Mutational analysis of an antibody Fv against GDP-mannose 4,6-dehydratase

The target was a bacterial GDP-mannose 4,6-dehydratase, with the sequence: MTKRALITGITGQDGAYLSQFLLTKGYEVFGAVRRTSSINTGRLSELGVLDEINMVSMELAEITNIQRVVEEVEPDEIYNPR

Starting Fv, numbered sequentially along each chain: VH: QVQLQHSGGGLEQPGGSLRISCAASGFSLSISLMSWVRQAPGKGLQWVSTIAADPSFKHYADSVRGRFTVSRDTSKNMVYLQMNSLRVEDTALYYCVKVNMKGDFWGQGTLVTVSS VL: DIQMTQSPATLSVSPGETVTLSCRASQSVRRGVAWYRHKAGQAPMILVSGGSTRASGAPARFSGSGYGTEFTLTITSLQSEDFAVYYCLQHFYYPRTFGQGTKVEVK

Computed backbone of the complex, before any changes:
Amino acid sequence: MTKRALITGITGQDGAYLSQFLLTKGYEVFGAVRRTSSINTGRLSELGVLDEINMVSMELAEITNIQRVVEEVEPDEIYNPR
Amino acid sequence: QVQLQHSGGGLEQPGGSLRISCAASGFSLSISLMSWVRQAPGKGLQWVSTIAADPSFKHYADSVRGRFTVSRDTSKNMVYLQMNSLRVEDTALYYCVKVNMKGDFWGQGTLVTVSS
Amino acid sequence: DIQMTQSPATLSVSPGETVTLSCRASQSVRRGVAWYRHKAGQAPMILVSGGSTRASGAPARFSGSGYGTEFTLTITSLQSEDFAVYYCLQHFYYPRTFGQGTKVEVK
Repeated sequence: MTKRALITGITGQDGAYLSQFLLTKGYEVFGAVRRTSSINTGRLSELGVLDEINMVSMELAEITNIQRVVEEVEPDEIYNPR
Repeated sequence: QVQLQHSGGGLEQPGGSLRISCAASGFSLSISLMSWVRQAPGKGLQWVSTIAADPSFKHYADSVRGRFTVSRDTSKNMVYLQMNSLRVEDTALYYCVKVNMKGDFWGQGTLVTVSS
Repeated sequence: DIQMTQSPATLSVSPGETVTLSCRASQSVRRGVAWYRHKAGQAPMILVSGGSTRASGAPARFSGSGYGTEFTLTITSLQSEDFAVYYCLQHFYYPRTFGQGTKVEVK
């Protein structure tokens, strides 16, 4: 089974390192980003992972938007790094 | 500018061994999922093997399990397929593939012929 | 192993037509299906992954659909380069398995 990981805050330091680690384990990695936030992909680019992950829009304050993202991605694991 | 360069193809007899290689450039094998896919003459595509950067993540098609070994050398950006106990049905064009959710990258392939 | 069955085996059509190719999995693979176009003498080209996500560099005329066991690839307004063999691949389970192919040929 190919495992799918959804990472909230993937552009942050912990999220970027987590995405790199999961890629070494054969995961398909998805990054949830807030629709209204400014997206800084610098850490992901520096780690060489930016082209290997898929970014999806999410508004964390709305339960129905979180449910939509989970249904779209169908993650096996969800990560909420600090 | 992803590039995958093949080497090591050729002619072998049944029961023989051959190692084929794929040199990667334009990306790092340290995070990449790499596959071997083959096409026998007049046949469709067949997935052969996949390896991740974690060497414990290796998978094989049933038809090659126990005979083929996929490996990598991250320092040389190389992927290898060691093919032992070759059979006539292993005759095919072998492709090295960089797997990516947004789009795979394929080498041009190397021909392996197994005949007595 | 998951069997992937493509239909039709061969499709004879004219340039500019819209066609739909089918792929059936022997058990659910969720959305884990990719589609490839393979022209003789070239490496296969991925068109769609994850059931419906158009691959980077794939022309907009290609669209995928499906979930579970039934998947389709639709090609609108066929171009000369689209007369080729098409493969579906399930990438949810290991071993990964291709369908047997659909040949799209000029009428």

All structures and binding outcomes described here were predicted by computation rather than measured.

1. The first design combined VH A53G + VH K102L + VL R31I. VH Ala53 had rested against target Thr24, and VH Lys102 had hydrogen-bonded to the backbone of target Leu50 and Ile53. VL Arg31, near the like-charged target Arg4, had formed a salt bridge with Glu74 and a hydrogen bond to the Glu71 backbone. The design ranked lower, so the starting Fv remained the baseline. Gly53 only grazed Thr24, Leu102 met target Asn54, and VL Ile31 lay against Arg4. Losing Arg31's polar contacts may have contributed, although VL Arg30 took up a salt bridge with Glu74.

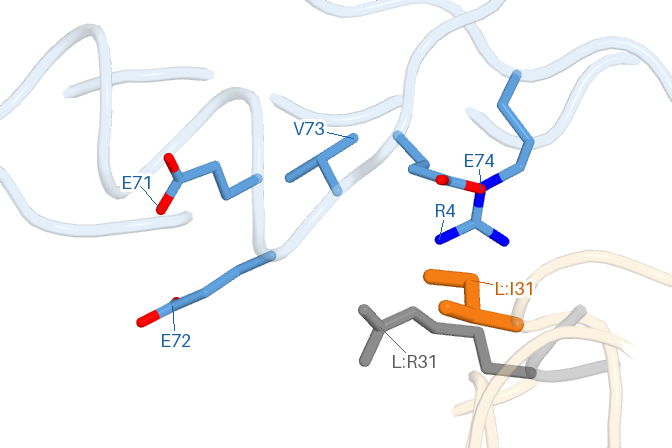
VL R31I beside target Arg4, Glu71 and Glu74, with the old side chain gray, the new one orange and target residues blue. Dashes in these pictures mark polar contacts in a single prediction; the description keeps to bonds found in a majority of the models.

2. In VH S28T + VH I31V, both in CDR-H1, Ser28 had lacked any steady contact, while Ile31 had sat against the helical target residues Leu23 and Val49. The modelled interaction got stronger, and this design became the baseline. Val31 kept both hydrophobic partners, Thr28 reached target Gly48, and VL Phe92 gained a backbone hydrogen bond to target Thr2. Compact, branched side chains may have fitted the helices more closely, though neither mutation was tested alone.

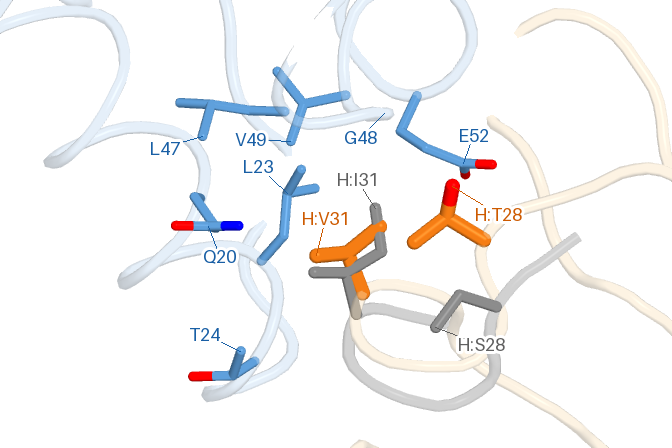
VH S28T + VH I31V near target Leu23, Gly48 and Val49.

3. VH S32E + VH D54R replaced a serine that skimmed target Glu52 and a CDR-H2 aspartate that formed a salt bridge with target Lys25 and a backbone hydrogen bond with Thr24. The pair was predicted to be strongly deleterious. No reliable binding arrangement emerged, plausibly because each mutation put like charges together: Glu32 near Glu52 and Arg54 near Lys25.

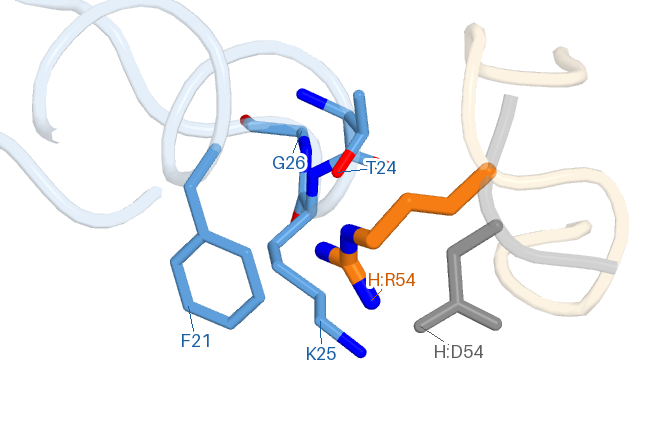
VH D54R, laid onto the baseline pose, with target Thr24 and Lys25.

4. VH K98M + VL R31K altered the residues that formed salt bridges with target Glu52 and Glu74, respectively. The design ranked far lower and could not be placed on the target with confidence. Methionine could not have supplied the charge that paired with Glu52, while lysine, though positive, lacks arginine's broad hydrogen-bonding group. Either change could have been responsible.

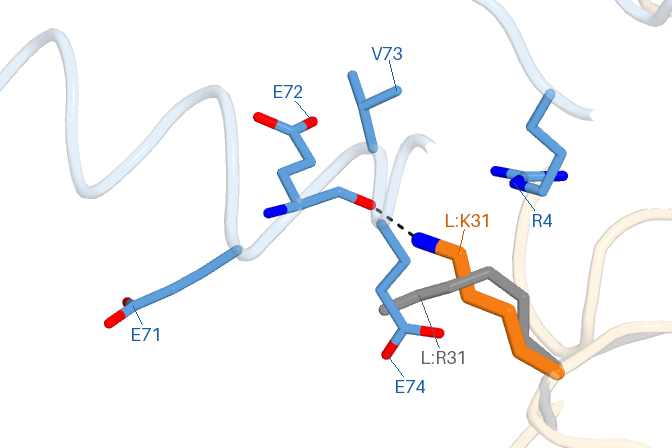
VL R31K near target Arg4, Glu71 and Glu74.

5. VH N100A + VH M101G + VH K102Q rewrote the middle of CDR-H3. Asn100 had hydrogen-bonded to target Glu52 and the Asp51 backbone, Met101 had covered target Glu28, Phe30, Ile53 and Asn54, and Lys102 had bonded to the Asp51 and Ile53 backbone. The modelled interaction became much weaker, with no dependable pose. Glycine removed a nonpolar side chain and may have loosened the loop just as its neighbours' polar groups were changed.

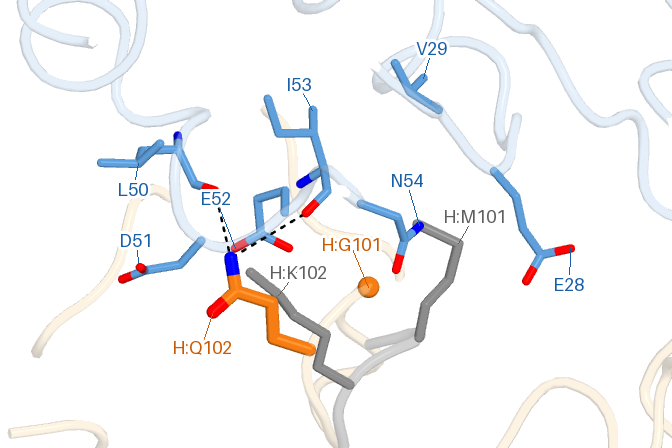
VH M101G + VH K102Q beside target Glu28, Asp51, Ile53 and Asn54.

6. VH V31I + VH L33Y restored the original residue opposite target Leu23 and Val49 and enlarged a leucine that had only brushed target Gly26. The combination was expected to hurt badly, and the position of the Fv became uncertain. Since the starting design had accommodated Ile31, the bulky Tyr33 was the likelier cause.

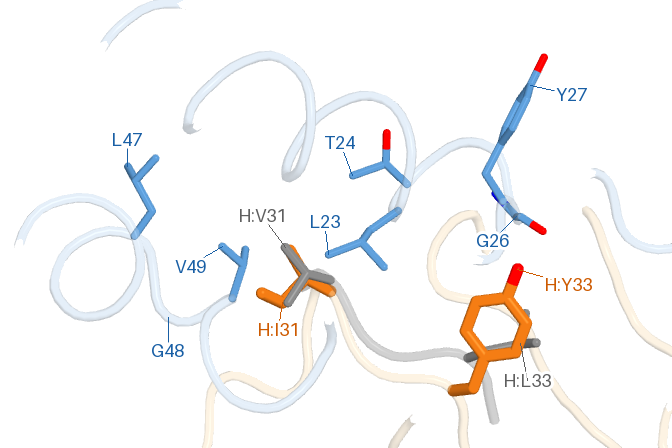
VH V31I + VH L33Y near target Leu23, Gly26 and Val49.

7. VH A52L + VL R31H changed an alanine at the margin of target Thr24 and Gly26, together with the arginine paired with target Glu74. This design fell far below the baseline in rank and yielded no trustworthy complex. Leucine may have crowded CDR-H2, and the shorter, mostly uncharged histidine would have been a poor partner for Glu74.

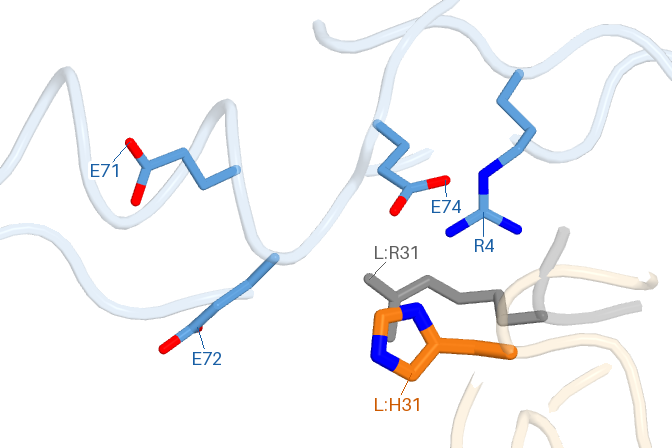
VL R31H with target Arg4, Glu71, Glu72 and Glu74.

8. VH V31L + VH V99L lengthened two valines, the first lying against target Leu23 and Val49 and the second just reaching target Glu52. The predicted interaction weakened sharply. Leu31 touched target Gln20, Gly48 and Val49 but left Leu23, and Leu99 found no steady partner. VH Thr28 also lost Gly48, VH Lys102 lost its bond to Ile53, and VL Arg31 lay less closely against Glu74. These scattered losses suggested that the larger residues had shifted the Fv.

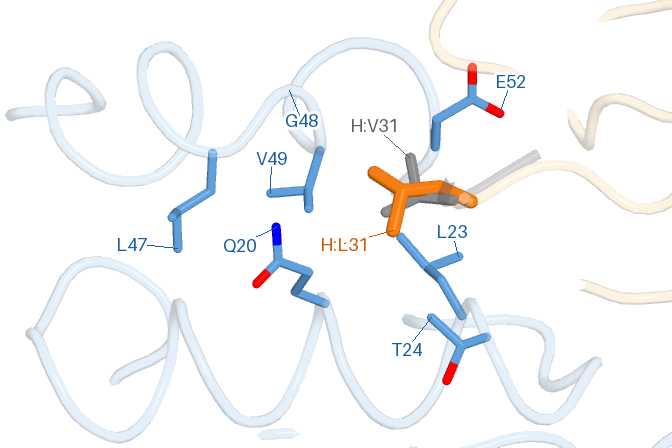
VH V31L among target Gln20, Leu23, Gly48 and Val49.

9. VL G51R + VL F92L involved a CDR-L2 glycine with no steady target contact and a CDR-L3 phenylalanine that lay against target Met1 and hydrogen-bonded to Thr2 through its backbone. The pair was predicted to be beneficial and was carried into the new baseline. Leu92 preserved the same contacts, so an aromatic ring appeared unnecessary, and Arg51 formed no lasting ones. The contacts did not explain the gain.

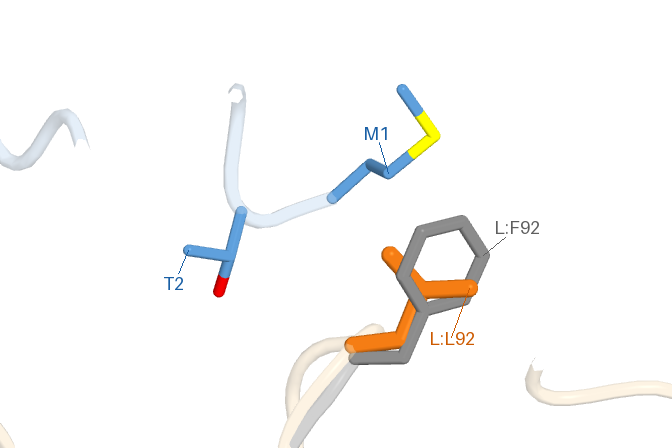
VL F92L beside target Met1 and Thr2.

10. VH M101P + VL T53P introduced prolines in place of the methionine spanning target Glu28, Phe30, Ile53 and Asn54 and a threonine with no steady contact. The design ranked lower. Pro101 touched target Glu52, Ile53 and Asn54, while VL Pro53 remained unengaged. VH Ser32 gained a hydrogen bond to Glu52, but VH Asn100 lost its own, and VH Lys102 lost its bonds to the target backbone. Either proline could have reshaped its loop, so the cost could not be assigned to Pro101.

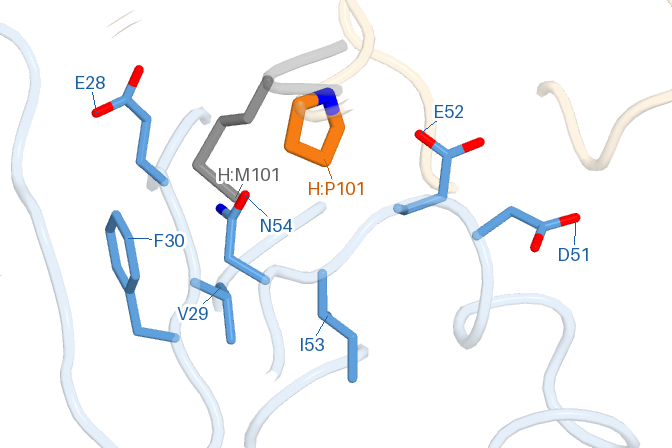
VH M101P near target Glu28, Phe30, Glu52, Ile53 and Asn54.

11. VL R31N + VL L92K replaced the arginine that engaged target Glu74 and the backbone of Glu71 and Glu72, and the leucine beside target Met1 and Thr2. The modelled interaction got weaker. Asn31 hydrogen-bonded to target Arg4 and the Glu72 backbone, while Lys92 kept leucine's contacts and added a salt bridge with target Asp76 and another bond to Thr2. VL His91 also reached target Glu28, and VH Lys102 the Leu50 backbone. These additions apparently failed to offset the lost salt bridge with Glu74.

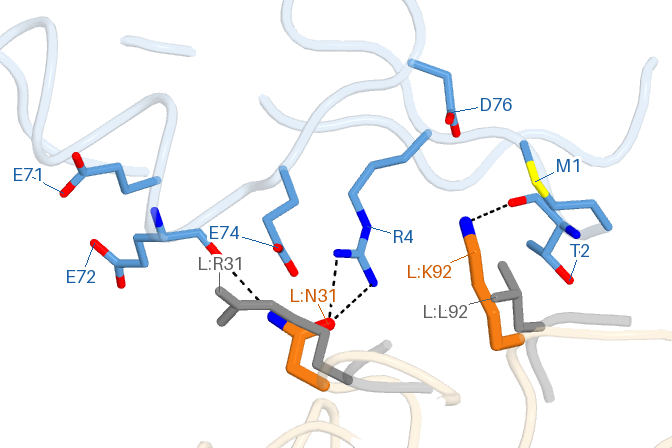
VL R31N + VL L92K with target Thr2, Arg4, Glu74 and Asp76.

12. In VH S30K + VL R30W, the serine had lightly touched target Thr24. The arginine, despite lying near target Arg4, had formed a salt bridge with Asp76 and a hydrogen bond to the Glu74 backbone. The mutations were expected to hurt considerably. VH Lys30 stayed marginal, and VL Trp30 lay against Glu74 without either polar interaction. This acidic loop probably suited a positive charge better than an aromatic surface.

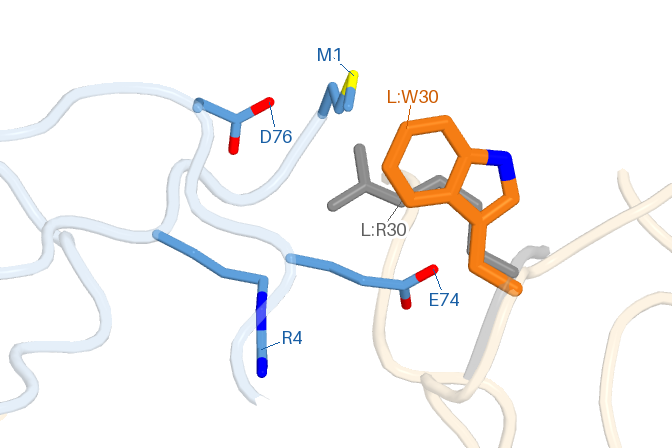
VL R30W near target Arg4, Glu74 and Asp76.

13. VH D54K + VL R31K + VL Y93L changed residues that contacted target Lys25, Glu74 and Met1, respectively. The design ranked far lower, and its binding geometry was unresolved. As in design 3, a positive residue at VH position 54 would have faced Lys25, making repulsion a reasonable explanation, although the VL mutations may have shared the cost.

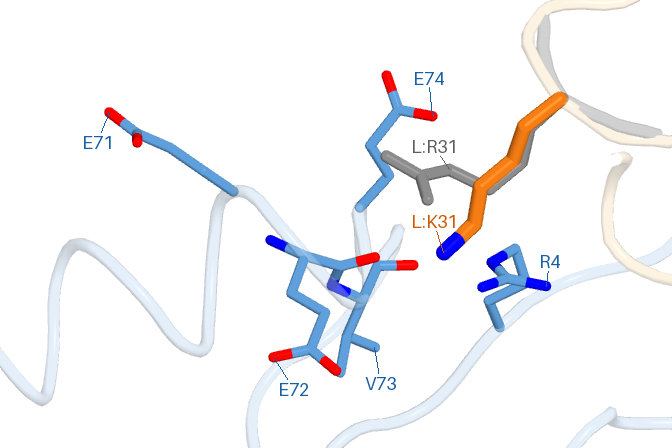
VL R31K, laid onto the baseline pose, near target Glu71, Glu72 and Glu74.

14. VH V31E + VL Y93R placed charges where valine had met target Leu23 and Val49 and tyrosine had met target Met1. This was predicted to be highly deleterious, and no convincing pose was found. Both sites offered nonpolar partners, which would probably have compensated poorly for stripping water from a charged group.

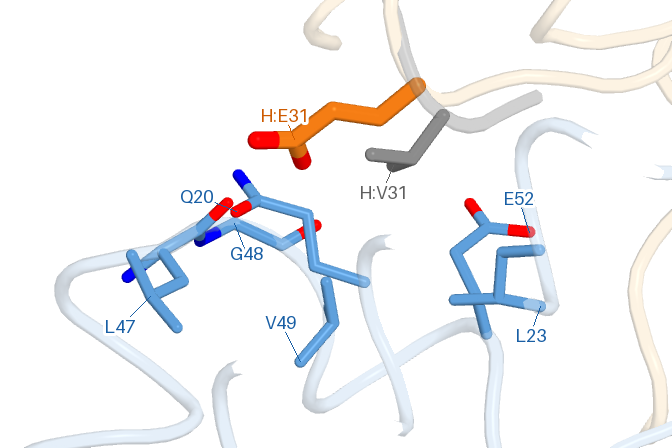
VH V31E, laid onto the baseline pose, with target Leu23 and Val49.

15. VH S30A + VH M101N + VL Y93E altered the serine bordering target Thr24, the methionine over target Glu28, Phe30, Ile53 and Asn54, and the tyrosine against target Met1. The modelled interaction weakened. Ala30 remained peripheral, Asn101 retained only Asn54, Glu93 scarcely reached Met1, and VH Lys102 lost its bond to target Asp51. Reduced nonpolar contact with Ile53 and Met1 was a likely contributor.

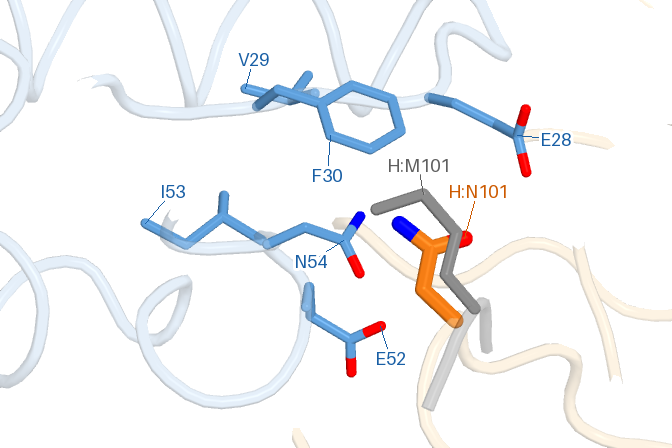
VH M101N beside target Glu28, Phe30, Ile53 and Asn54.

16. VH A53G + VH N100S + VH M101P changed the alanine against target Thr24, the asparagine hydrogen-bonded to target Asp51 and Glu52, and the adjoining methionine over Glu28, Phe30, Ile53 and Asn54. The design ranked higher and became the baseline. Gly53 and Ser100 made only glancing contact, Pro101 lay against Glu52, Ile53 and Asn54, and VH Asp54 settled against Thr24. VH Lys102 lost its bonds to the target backbone, so the contacts alone did not account for the improvement. Because A53G and M101P had each appeared in a lower-ranked design, their effects seemed to depend on the accompanying mutations. A smaller neighbour may have helped CDR-H3 accommodate proline.

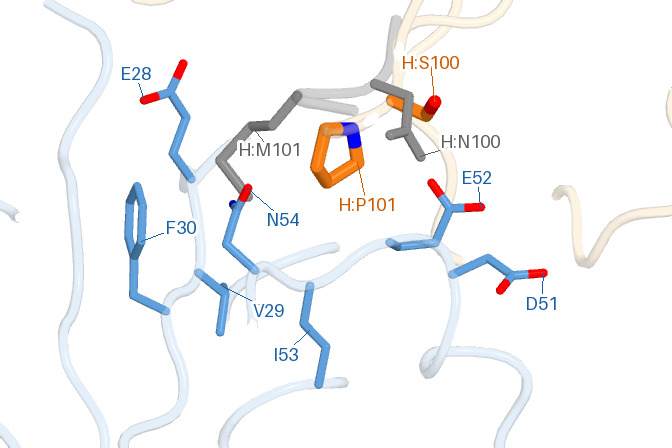
VH N100S + VH M101P near target Asp51, Glu52, Ile53 and Asn54.

Design 16 was the best overall, ranking far above the starting Fv with a confidently predicted interface. It carried VH S28T + I31V + A53G + N100S + M101P and VL G51R + F92L.

Final sequence: VH: QVQLQHSGGGLEQPGGSLRISCAASGFTLSVSLMSWVRQAPGKGLQWVSTIAGDPSFKHYADSVRGRFTVSRDTSKNMVYLQMNSLRVEDTALYYCVKVSPKGDFWGQGTLVTVSS VL: DIQMTQSPATLSVSPGETVTLSCRASQSVRRGVAWYRHKAGQAPMILVSGRSTRASGAPARFSGSGYGTEFTLTITSLQSEDFAVYYCLQHLYYPRTFGQGTKVEVK

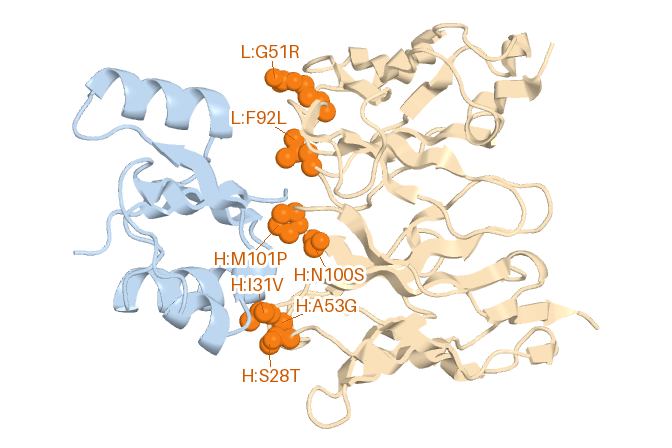
The final complex, with the target pale blue, the Fv pale orange and side chains that differ from the start shown as orange spheres.

Taken together, the predictions favored complementary charges at separate sites: VH Asp54 opposite target Lys25, VH Lys98 opposite Glu52, and VL Arg30 and Arg31 opposite Asp76 and Glu74. Every design that changed one of these ranked lower, although always with other mutations present. Between these sites they favored compact side chains, with VH Thr28 at target Gly48, Val31 at Leu23 and Val49, and Pro101, accompanied by Ser100, at Ile53. Uncharged residues at VL positions 92 and 93 suited target Met1, while the CDR-L3 backbone and VL Arg96 hydrogen-bonded to Thr2. VH Phe57 against target Lys25 and Gly26, and VL Tyr67 against Glu74, also supported the interface but were never varied. The predictions argued against a positive charge facing Lys25, replacing either CDR-L1 arginine, putting charges on the nonpolar patches, and adding bulk at VH positions 31, 33 and 52.